# Reshaping a minibinder against an HPF/RaiA protein

The target is an HPF/RaiA family ribosome-associated protein from unclassified Desulfobulbaceae.

Target sequence: MSTDIKWGSSSFNGRSKHIISQQMQIFLLRYRAFIMRVRVRFSDVNGPKGGLDKRCMVIAKLRSTGGEITIQSKGIDYLEVFQSSFERLIRSLQRETTKQRQKPIRINRRGQS

Starting binder: QPYRFTISVRKTRRELRENGFSDRALSRFLSFLLATGLFRVMRSPDGKNIYLIFRKEALEEAEEEAQ

A model of the two together, with the target as the first chain:
Amino acid sequence: MSTDIKWGSSSFNGRSKHIISQQMQIFLLRYRAFIMRVRVRFSDVNGPKGGLDKRCMVIAKLRSTGGEITIQSKGIDYLEVFQSSFERLIRSLQRETTKQRQKPIRINRRGQS
Amino acid sequence: QPYRFTISVRKTRRELRENGFSDRALSRFLSFLLATGLFRVMRSPDGKNIYLIFRKEALEEAEEEAQ
Repeated sequence: MSTDIKWGSSSFNGRSKHIISQQMQIFLLRYRAFIMRVRVRFSDVNGPKGGLDKRCMVIAKLRSTGGEITIQSKGIDYLEVFQSSFERLIRSLQRETTKQRQKPIRINRRGQS
Repeated sequence: QPYRFTISVRKTRRELRENGFSDRALSRFLSFLLATGLFRVMRSPDGKNIYLIFRKEALEEAEEEAQ
């Protein structure tokens, strides 16, 4: 699994980058075998009025299907939008992995006590 | 050193606050860690410190099920 973060022109410092990078690796720990690549893009949607002006886009390319999951979140805080994006990504991965687990052929094992 | 994935709640809170992140961000992170099933909670004897300890065997089991 490879990961890549584009911080954009945002004012991230080295500590903030480290915090987010570590949280990303932890979020993906359980699913790293299913993922070929994760790309994260932060941006600041400029508006003189402020509000929900921070954006995080996450693109995950899956190994088994070759498909991609794209999540985007907006908010006032970069860590908040990052966490929201990854929580949604993990829910999508959970659904995907559940479908794959239910497909393997199990000819003769039944749940009995 | 060997358990590089031991996470101190107190240290994490301090680090987030020093970088302008909210206690809500801390709570979301901790809730997610527990939901993964890859960490167990350990409390110090005085109850003042809480740690999440990475369970390598749980990750290996999850990765084997994925294959």

All structures and binding outcomes here are computed predictions, not measurements.

## The central helix and its neighbours

In the starting binder, our initial reference, Glu15 touches target Ile19, Arg24 pairs with target Glu80, Ala25 meets target Leu79 and Gln83, and Phe29 rests on target Gln23 and Ile26. Is Glu15→Leu + Arg24→Met + Ala25→Leu + Phe29→Ile favourable for binding?

It is predicted to be neutral, so the reference stays. Leu15 adds contact with target Arg15, but the salt bridge and several contacts with target Ile19 disappear. Gains and losses may cancel.

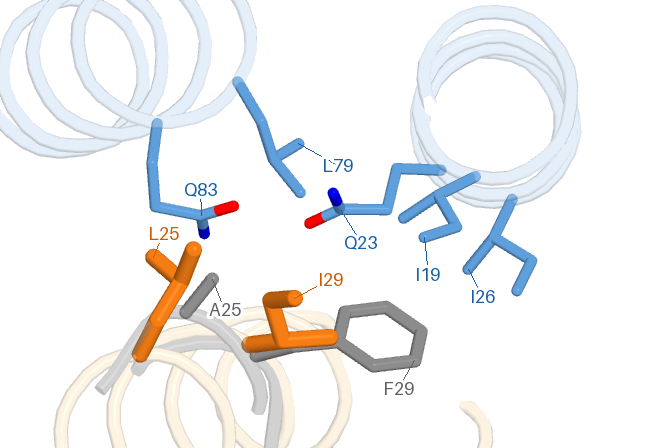
Phe29→Ile and Ala25→Leu, with old side chains gray, new ones orange, and target residues including Gln23, Leu79 and Gln83 blue. Throughout, dashed lines are the polar contacts of just the one model drawn; a bond that most other predictions lack is treated as absent in the text.

Binder Ala66 touches target Phe34, while binder Arg13 and Lys56 have no steady partners. Agree or disagree: Arg13→Ile + Ala25→Gly + Lys56→Ala + Ala66→Glu improves binding?

Disagree; predicted binding is far worse, and no reliable arrangement emerges. Glycine may loosen the central helix, and glutamate may suit an aromatic neighbour poorly.

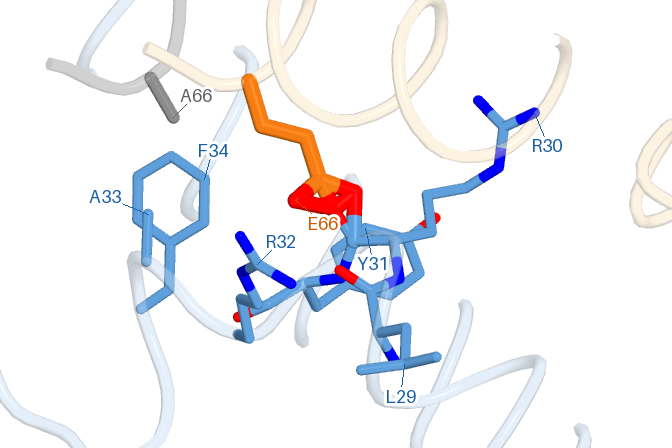
Ala66→Glu near target Arg30, Arg32 and Phe34.

Binder Leu38 lies against target Leu29 and Arg30. Does Ala25→Leu + Phe29→Trp + Leu38→Tyr + Ala66→Ser retain less affinity than the reference?

Yes, far less is predicted. The variant cannot be placed convincingly, perhaps because three larger side chains crowd the interface.

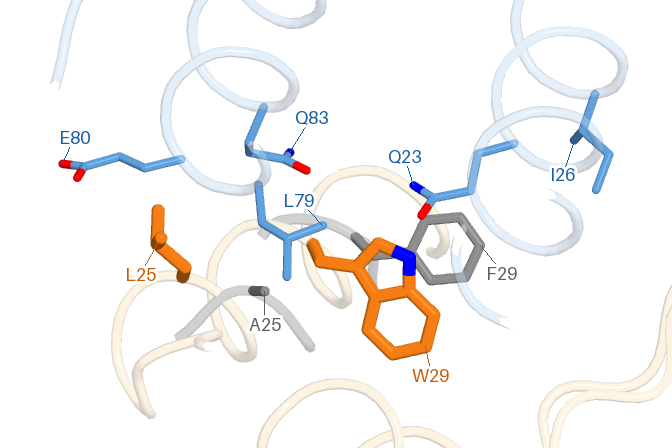
Phe29→Trp and Ala25→Leu near target Gln23, Ile26 and Leu79.

Binder Phe39 and Phe54 cover target Ile26 and Leu29, respectively. Is binding stronger or weaker with Glu15→Asp + Phe29→His + Phe39→Ile + Phe54→Tyr?

Much weaker in the prediction, with no dependable complex. Replacing three phenylalanines together plausibly erodes the binder's hydrophobic face.

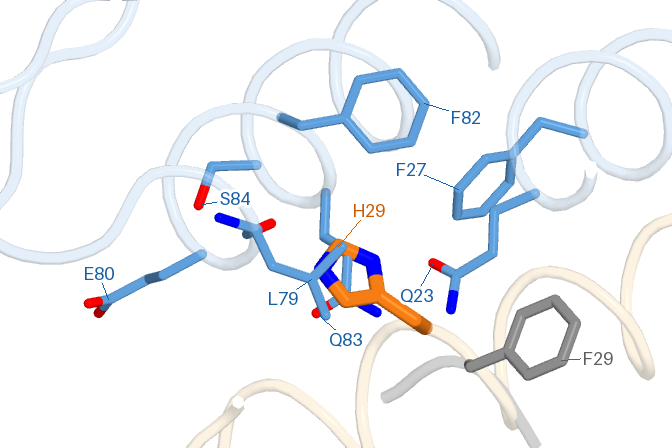
Phe29→His, overlaid on the reference pose, near target Gln23, Phe27 and Gln83.

## The polar rim and the binder's tail

Binder Arg28 touches target Gln83, hydrogen-bonds to Ser84 and forms a salt bridge with Glu87. Binder Ile7 grazes target Ile26, and binder Glu18 has no steady partner. Assuming Ile7→Val + Glu18→Lys + Arg28→Met + Ala66→Leu, is binding predicted to drop?

Yes, a drop is predicted. Met28 contacts target Glu80 and Gln83, and Leu66 adds target Ala33, but this packing probably cannot replace arginine's polar bonds.

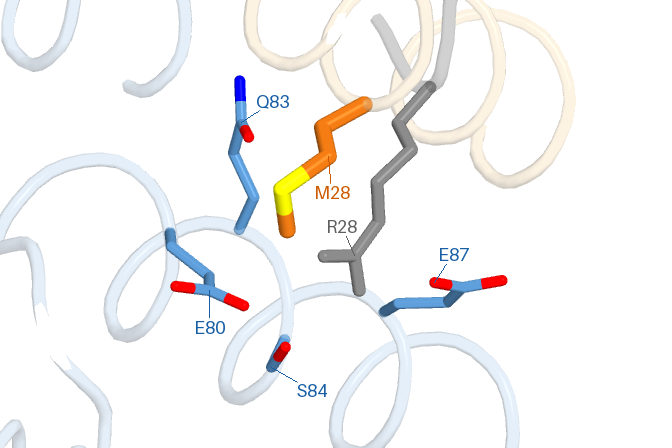
Arg28→Met near target Glu80, Gln83, Ser84 and Glu87.

Binder Asn19 sits against target Arg15 and Ile19, and binder Phe32 against target Phe27 and Ile90. If the reference acquires Asn19→Thr + Phe32→Lys, which way does binding move?

Sharply downward, by prediction, without a credible docking arrangement. Burying lysine's charge among hydrophobic residues is a likely cost, though threonine may contribute.

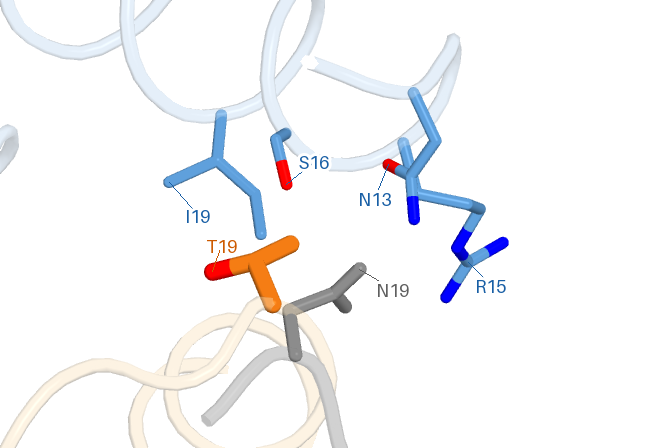
Asn19→Thr, overlaid on the reference pose, near target Arg15 and Ile19.

Would Asn19→Gln + Ala66→Met, lengthening the side chains beside target Ile19 and Phe34, be favourable?

No, it is predicted to be unfavourable. Met66 adds target Tyr31, but Gln19 loses target Ile19, and Phe29 leaves target Ile26. Extra contact at the tail may not repay losses nearer the centre.

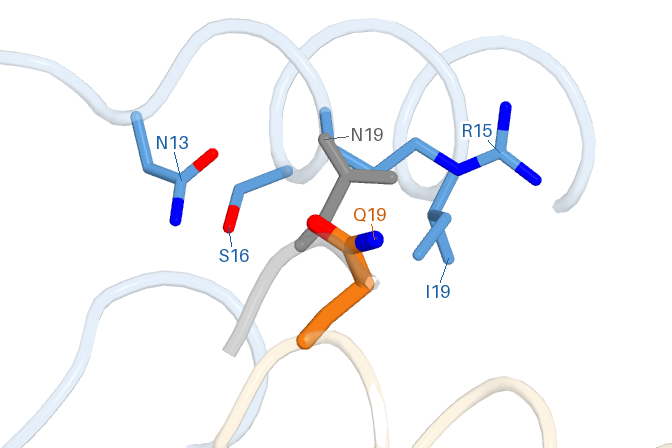
Asn19→Gln near target Arg15, Ser16 and Ile19.

Asn19→Phe + Ala66→Leu puts hydrophobic groups at those same sites. Does a claim of better binding hold?

No; modelled binding is worse. Phe19 contacts target Asn13 and Ser16 instead of Arg15 and Ile19, while Leu66 simply keeps target Phe34. The ring may not fit where asparagine does.

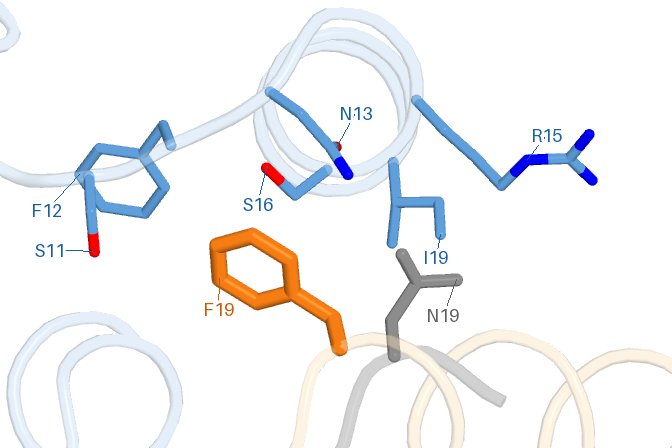
Asn19→Phe near target Asn13, Ser16 and Ile19.

## The patches around target Phe27 and Ile19

Binder Lys11 has no lasting contact, whereas Phe32 meets target Phe27 and Ile90. Does Lys11→Phe + Phe32→Met retain less affinity?

No, it is predicted to hold far more, and it becomes the reference. Met32 nestles against target Phe27, Phe86 and Glu87, although binder Arg28 loses its hydrogen bond to target Ser84. Phe11 finds no steady partner, which suggests that flexible methionine fits better, but neither change is tested alone.

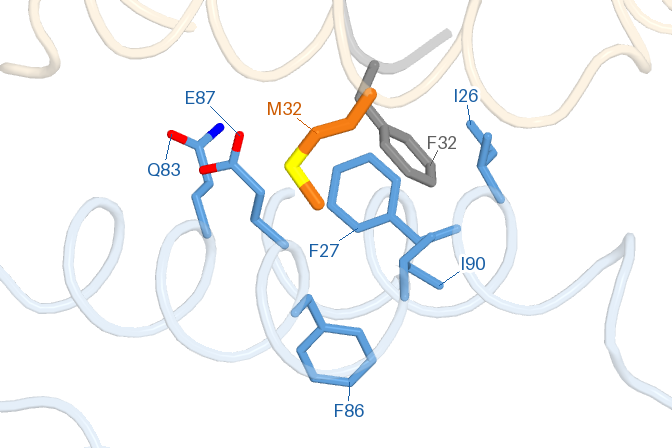
Phe32→Met near target Phe27, Phe86, Glu87 and Ile90.

The binder's loop residue Phe21 touches target Ser16, Ile19 and Leu79; binder Arg43 has no regular partner. Stronger or weaker with Phe21→Trp + Arg43→Leu?

Far weaker, as computed. With no trustworthy complex, contacts cannot explain the loss or assign it to either change.

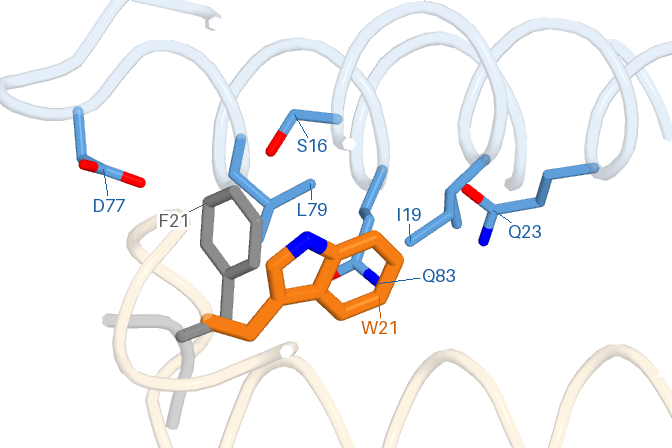
Phe21→Trp near target Ser16, Ile19, Asp77 and Leu79.

Binder Ala62 touches target Arg30, while binder Arg4 and Val9 lack steady contacts. Assuming Arg4→Pro + Val9→Arg + Phe21→Trp + Ala62→Val, is binding predicted to drop?

No, it is predicted to rise, and all four changes enter the reference. Trp21 keeps phenylalanine's partners, adds target Ile20 and hydrogen-bonds to target Asp77, presumably through its ring NH. Pro4 reaches target Ile26, Val62 keeps target Arg30, and Arg9 remains unengaged. Since tryptophan also appears in the preceding variant, its value probably depends on the accompanying changes.

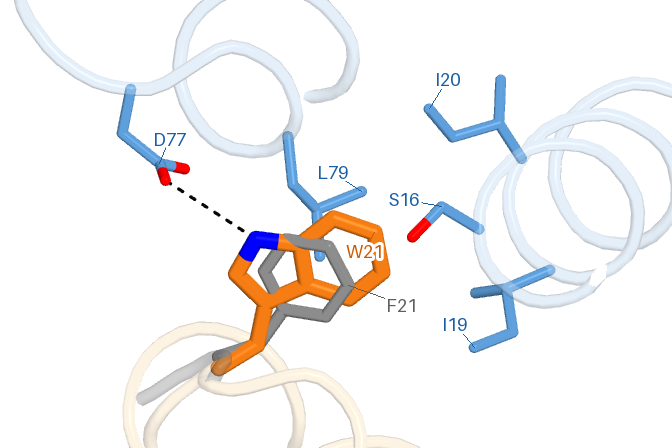
Phe21→Trp near target Ser16, Ile19, Ile20, Asp77 and Leu79.

## The surface from target Asp77 to Ile26

Binder Ala25 makes a backbone hydrogen bond with target Gln83, and Leu33 rests on target Ile26. Where would Ala25→Arg + Leu33→Ala move binding?

Steeply downward, the prediction says. Arg25 forms a salt bridge with target Asp77, but Trp21 loses its bond there, and Ala33 only brushes the target. Competition for the aspartate and lost hydrophobic bulk could both matter.

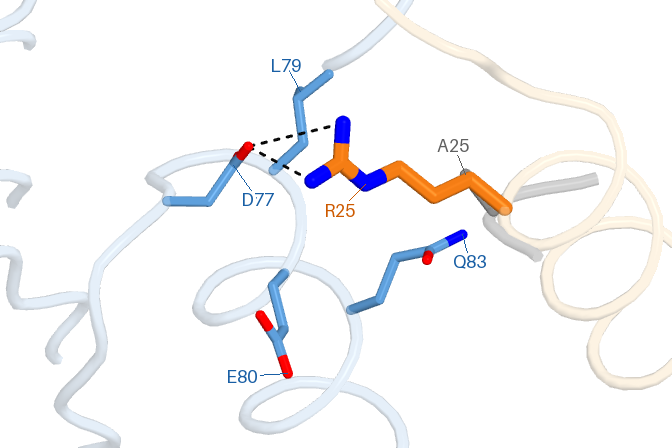
Ala25→Arg near target Asp77, Leu79 and Gln83.

Binder Glu15 now pairs with target Arg15, and Phe29 contacts target Gln23, Ile26 and Phe27. Binder Leu16 makes only glancing contacts, and Ala35 no steady ones. Is Glu15→Arg + Leu16→Tyr + Phe29→Tyr + Ala35→Val favourable?

No, it is predicted to be strongly unfavourable. Tyr16 hydrogen-bonds to target Gln23 and Gln83, but Tyr29 loses target Ile26, and the new arginine sits close to target Arg15. Exchanging attraction for repulsion probably contributes.

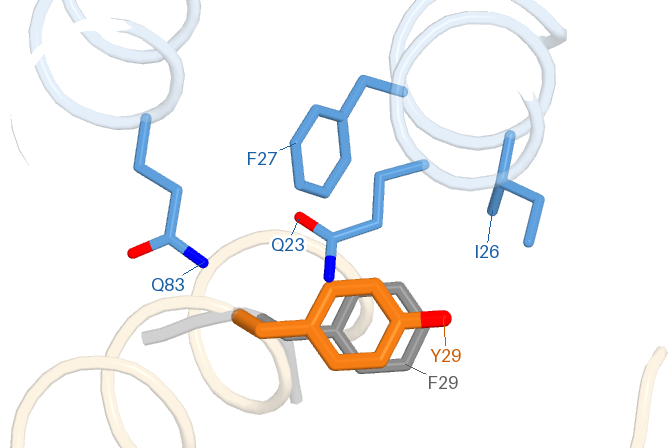
Phe29→Tyr near target Gln23, Ile26 and Phe27.

Binder Leu33, Phe54 and Val62 cover target Ile26, Leu29 and Arg30, respectively. Agree or disagree: Ile7→Asn + Leu33→Ala + Phe54→Leu + Val62→Ala makes a better binder?

Disagree; it is expected to bind far worse. Ala62 keeps its partner, but Ala33 and Leu54 scarcely reach theirs, suggesting that the smaller side chains leave gaps.

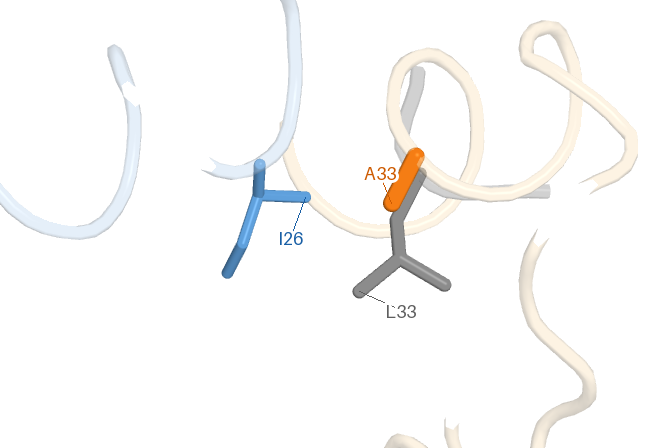
Leu33→Ala beside target Ile26.

## Around the binder's Trp21 loop

Binder Asn19 still meets target Arg15 and Ile19, while binder Asn49 lacks a steady partner. Does Asn19→His + Asn49→Ala retain less affinity?

Yes, much less is predicted. His19 hydrogen-bonds to target Arg15 but leaves target Ile19, and Trp21 loses its contact with target Ser16 and its bond to Asp77. Ala49 stays unengaged, so histidine may be unsettling the neighbouring loop.

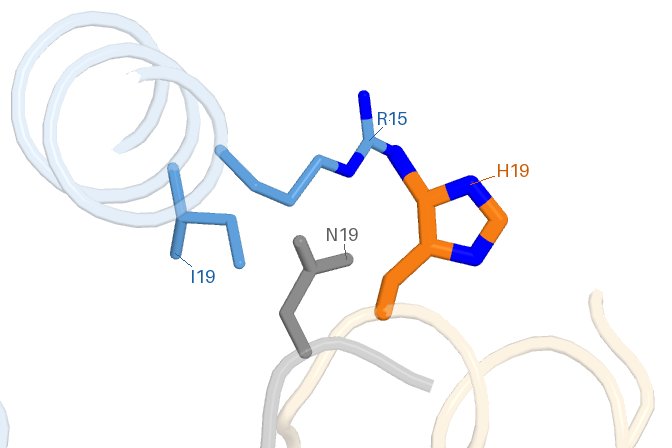
Asn19→His near target Arg15 and Ile19, with the reference overlaid on the variant's pose.

Binder Phe39 now spans target Ile26 and Leu29. Which word fits binding with Asn19→His + Phe39→Tyr, stronger or weaker?

Weaker, by a large predicted margin. His19 merely grazes target Arg15, Tyr39 loses target Leu29, and Trp21 suffers the same losses as before. Histidine is again a suspect, though not isolated.

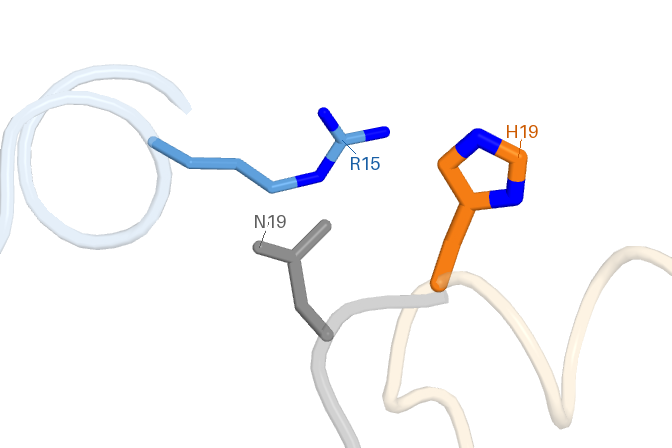
Asn19→His near target Arg15, with the reference overlaid on the variant's pose.

Assume Ala25→Val + Leu33→Ile, altering the binder residues beside target Gln83 and Ile26. Is binding predicted to drop?

Yes, a large drop is predicted, even though Val25 adds target Leu79 and Ile33 adds target Phe27. Both branch close to the backbone, which may strain the helix. Trp21's bond to target Asp77 disappears, as in every variant of this reference, so that loss may signal a general shift in fit.

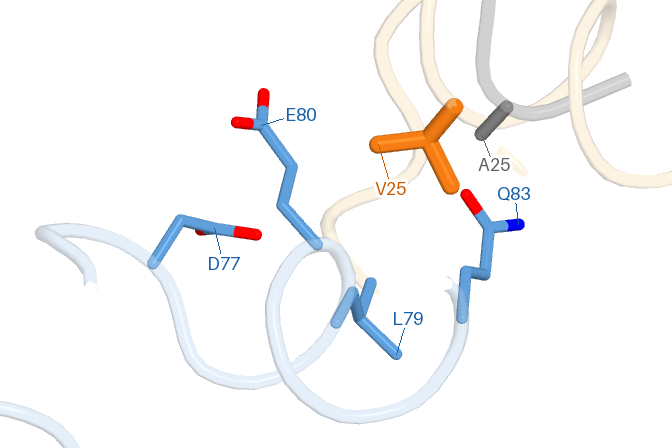
Ala25→Val near target Asp77, Leu79 and Gln83.

## The whole interface

The best design carries Arg4→Pro + Val9→Arg + Lys11→Phe + Phe21→Trp + Phe32→Met + Ala62→Val and is predicted to bind far better than the start.

Final binder: QPYPFTISRRFTRRELRENGWSDRALSRFLSMLLATGLFRVMRSPDGKNIYLIFRKEALEEVEEEAQ

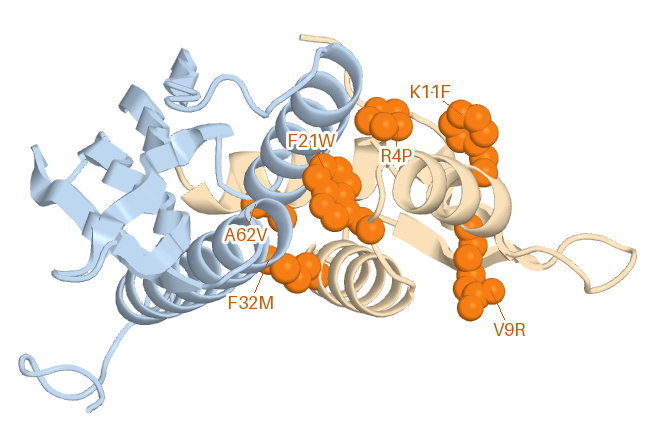
The final complex, with the target pale blue, the binder pale orange and the changed side chains as orange spheres.

Because the changes come in groups, preferences at single positions are inferences. The predictions favour hydrophobic binder residues Phe29, Leu33, Leu38, Phe39 and Phe54 over the target helix bearing Ile26 and Leu29, with flexible Met32 against target Phe27 and Phe86. They favour Trp21 near target Ile19 and Asp77 when Pro4, Arg9 and Val62 accompany it.

Around that core, they favour acidic Glu15 opposite target Arg15, basic Arg28 opposite target Glu87, compact polar Asn19 and small Ala25. In the binder, they argue against positive charge at 15 or 32, larger side chains at 19, polar or bulkier rings at 29, and shrinking 33 or 54.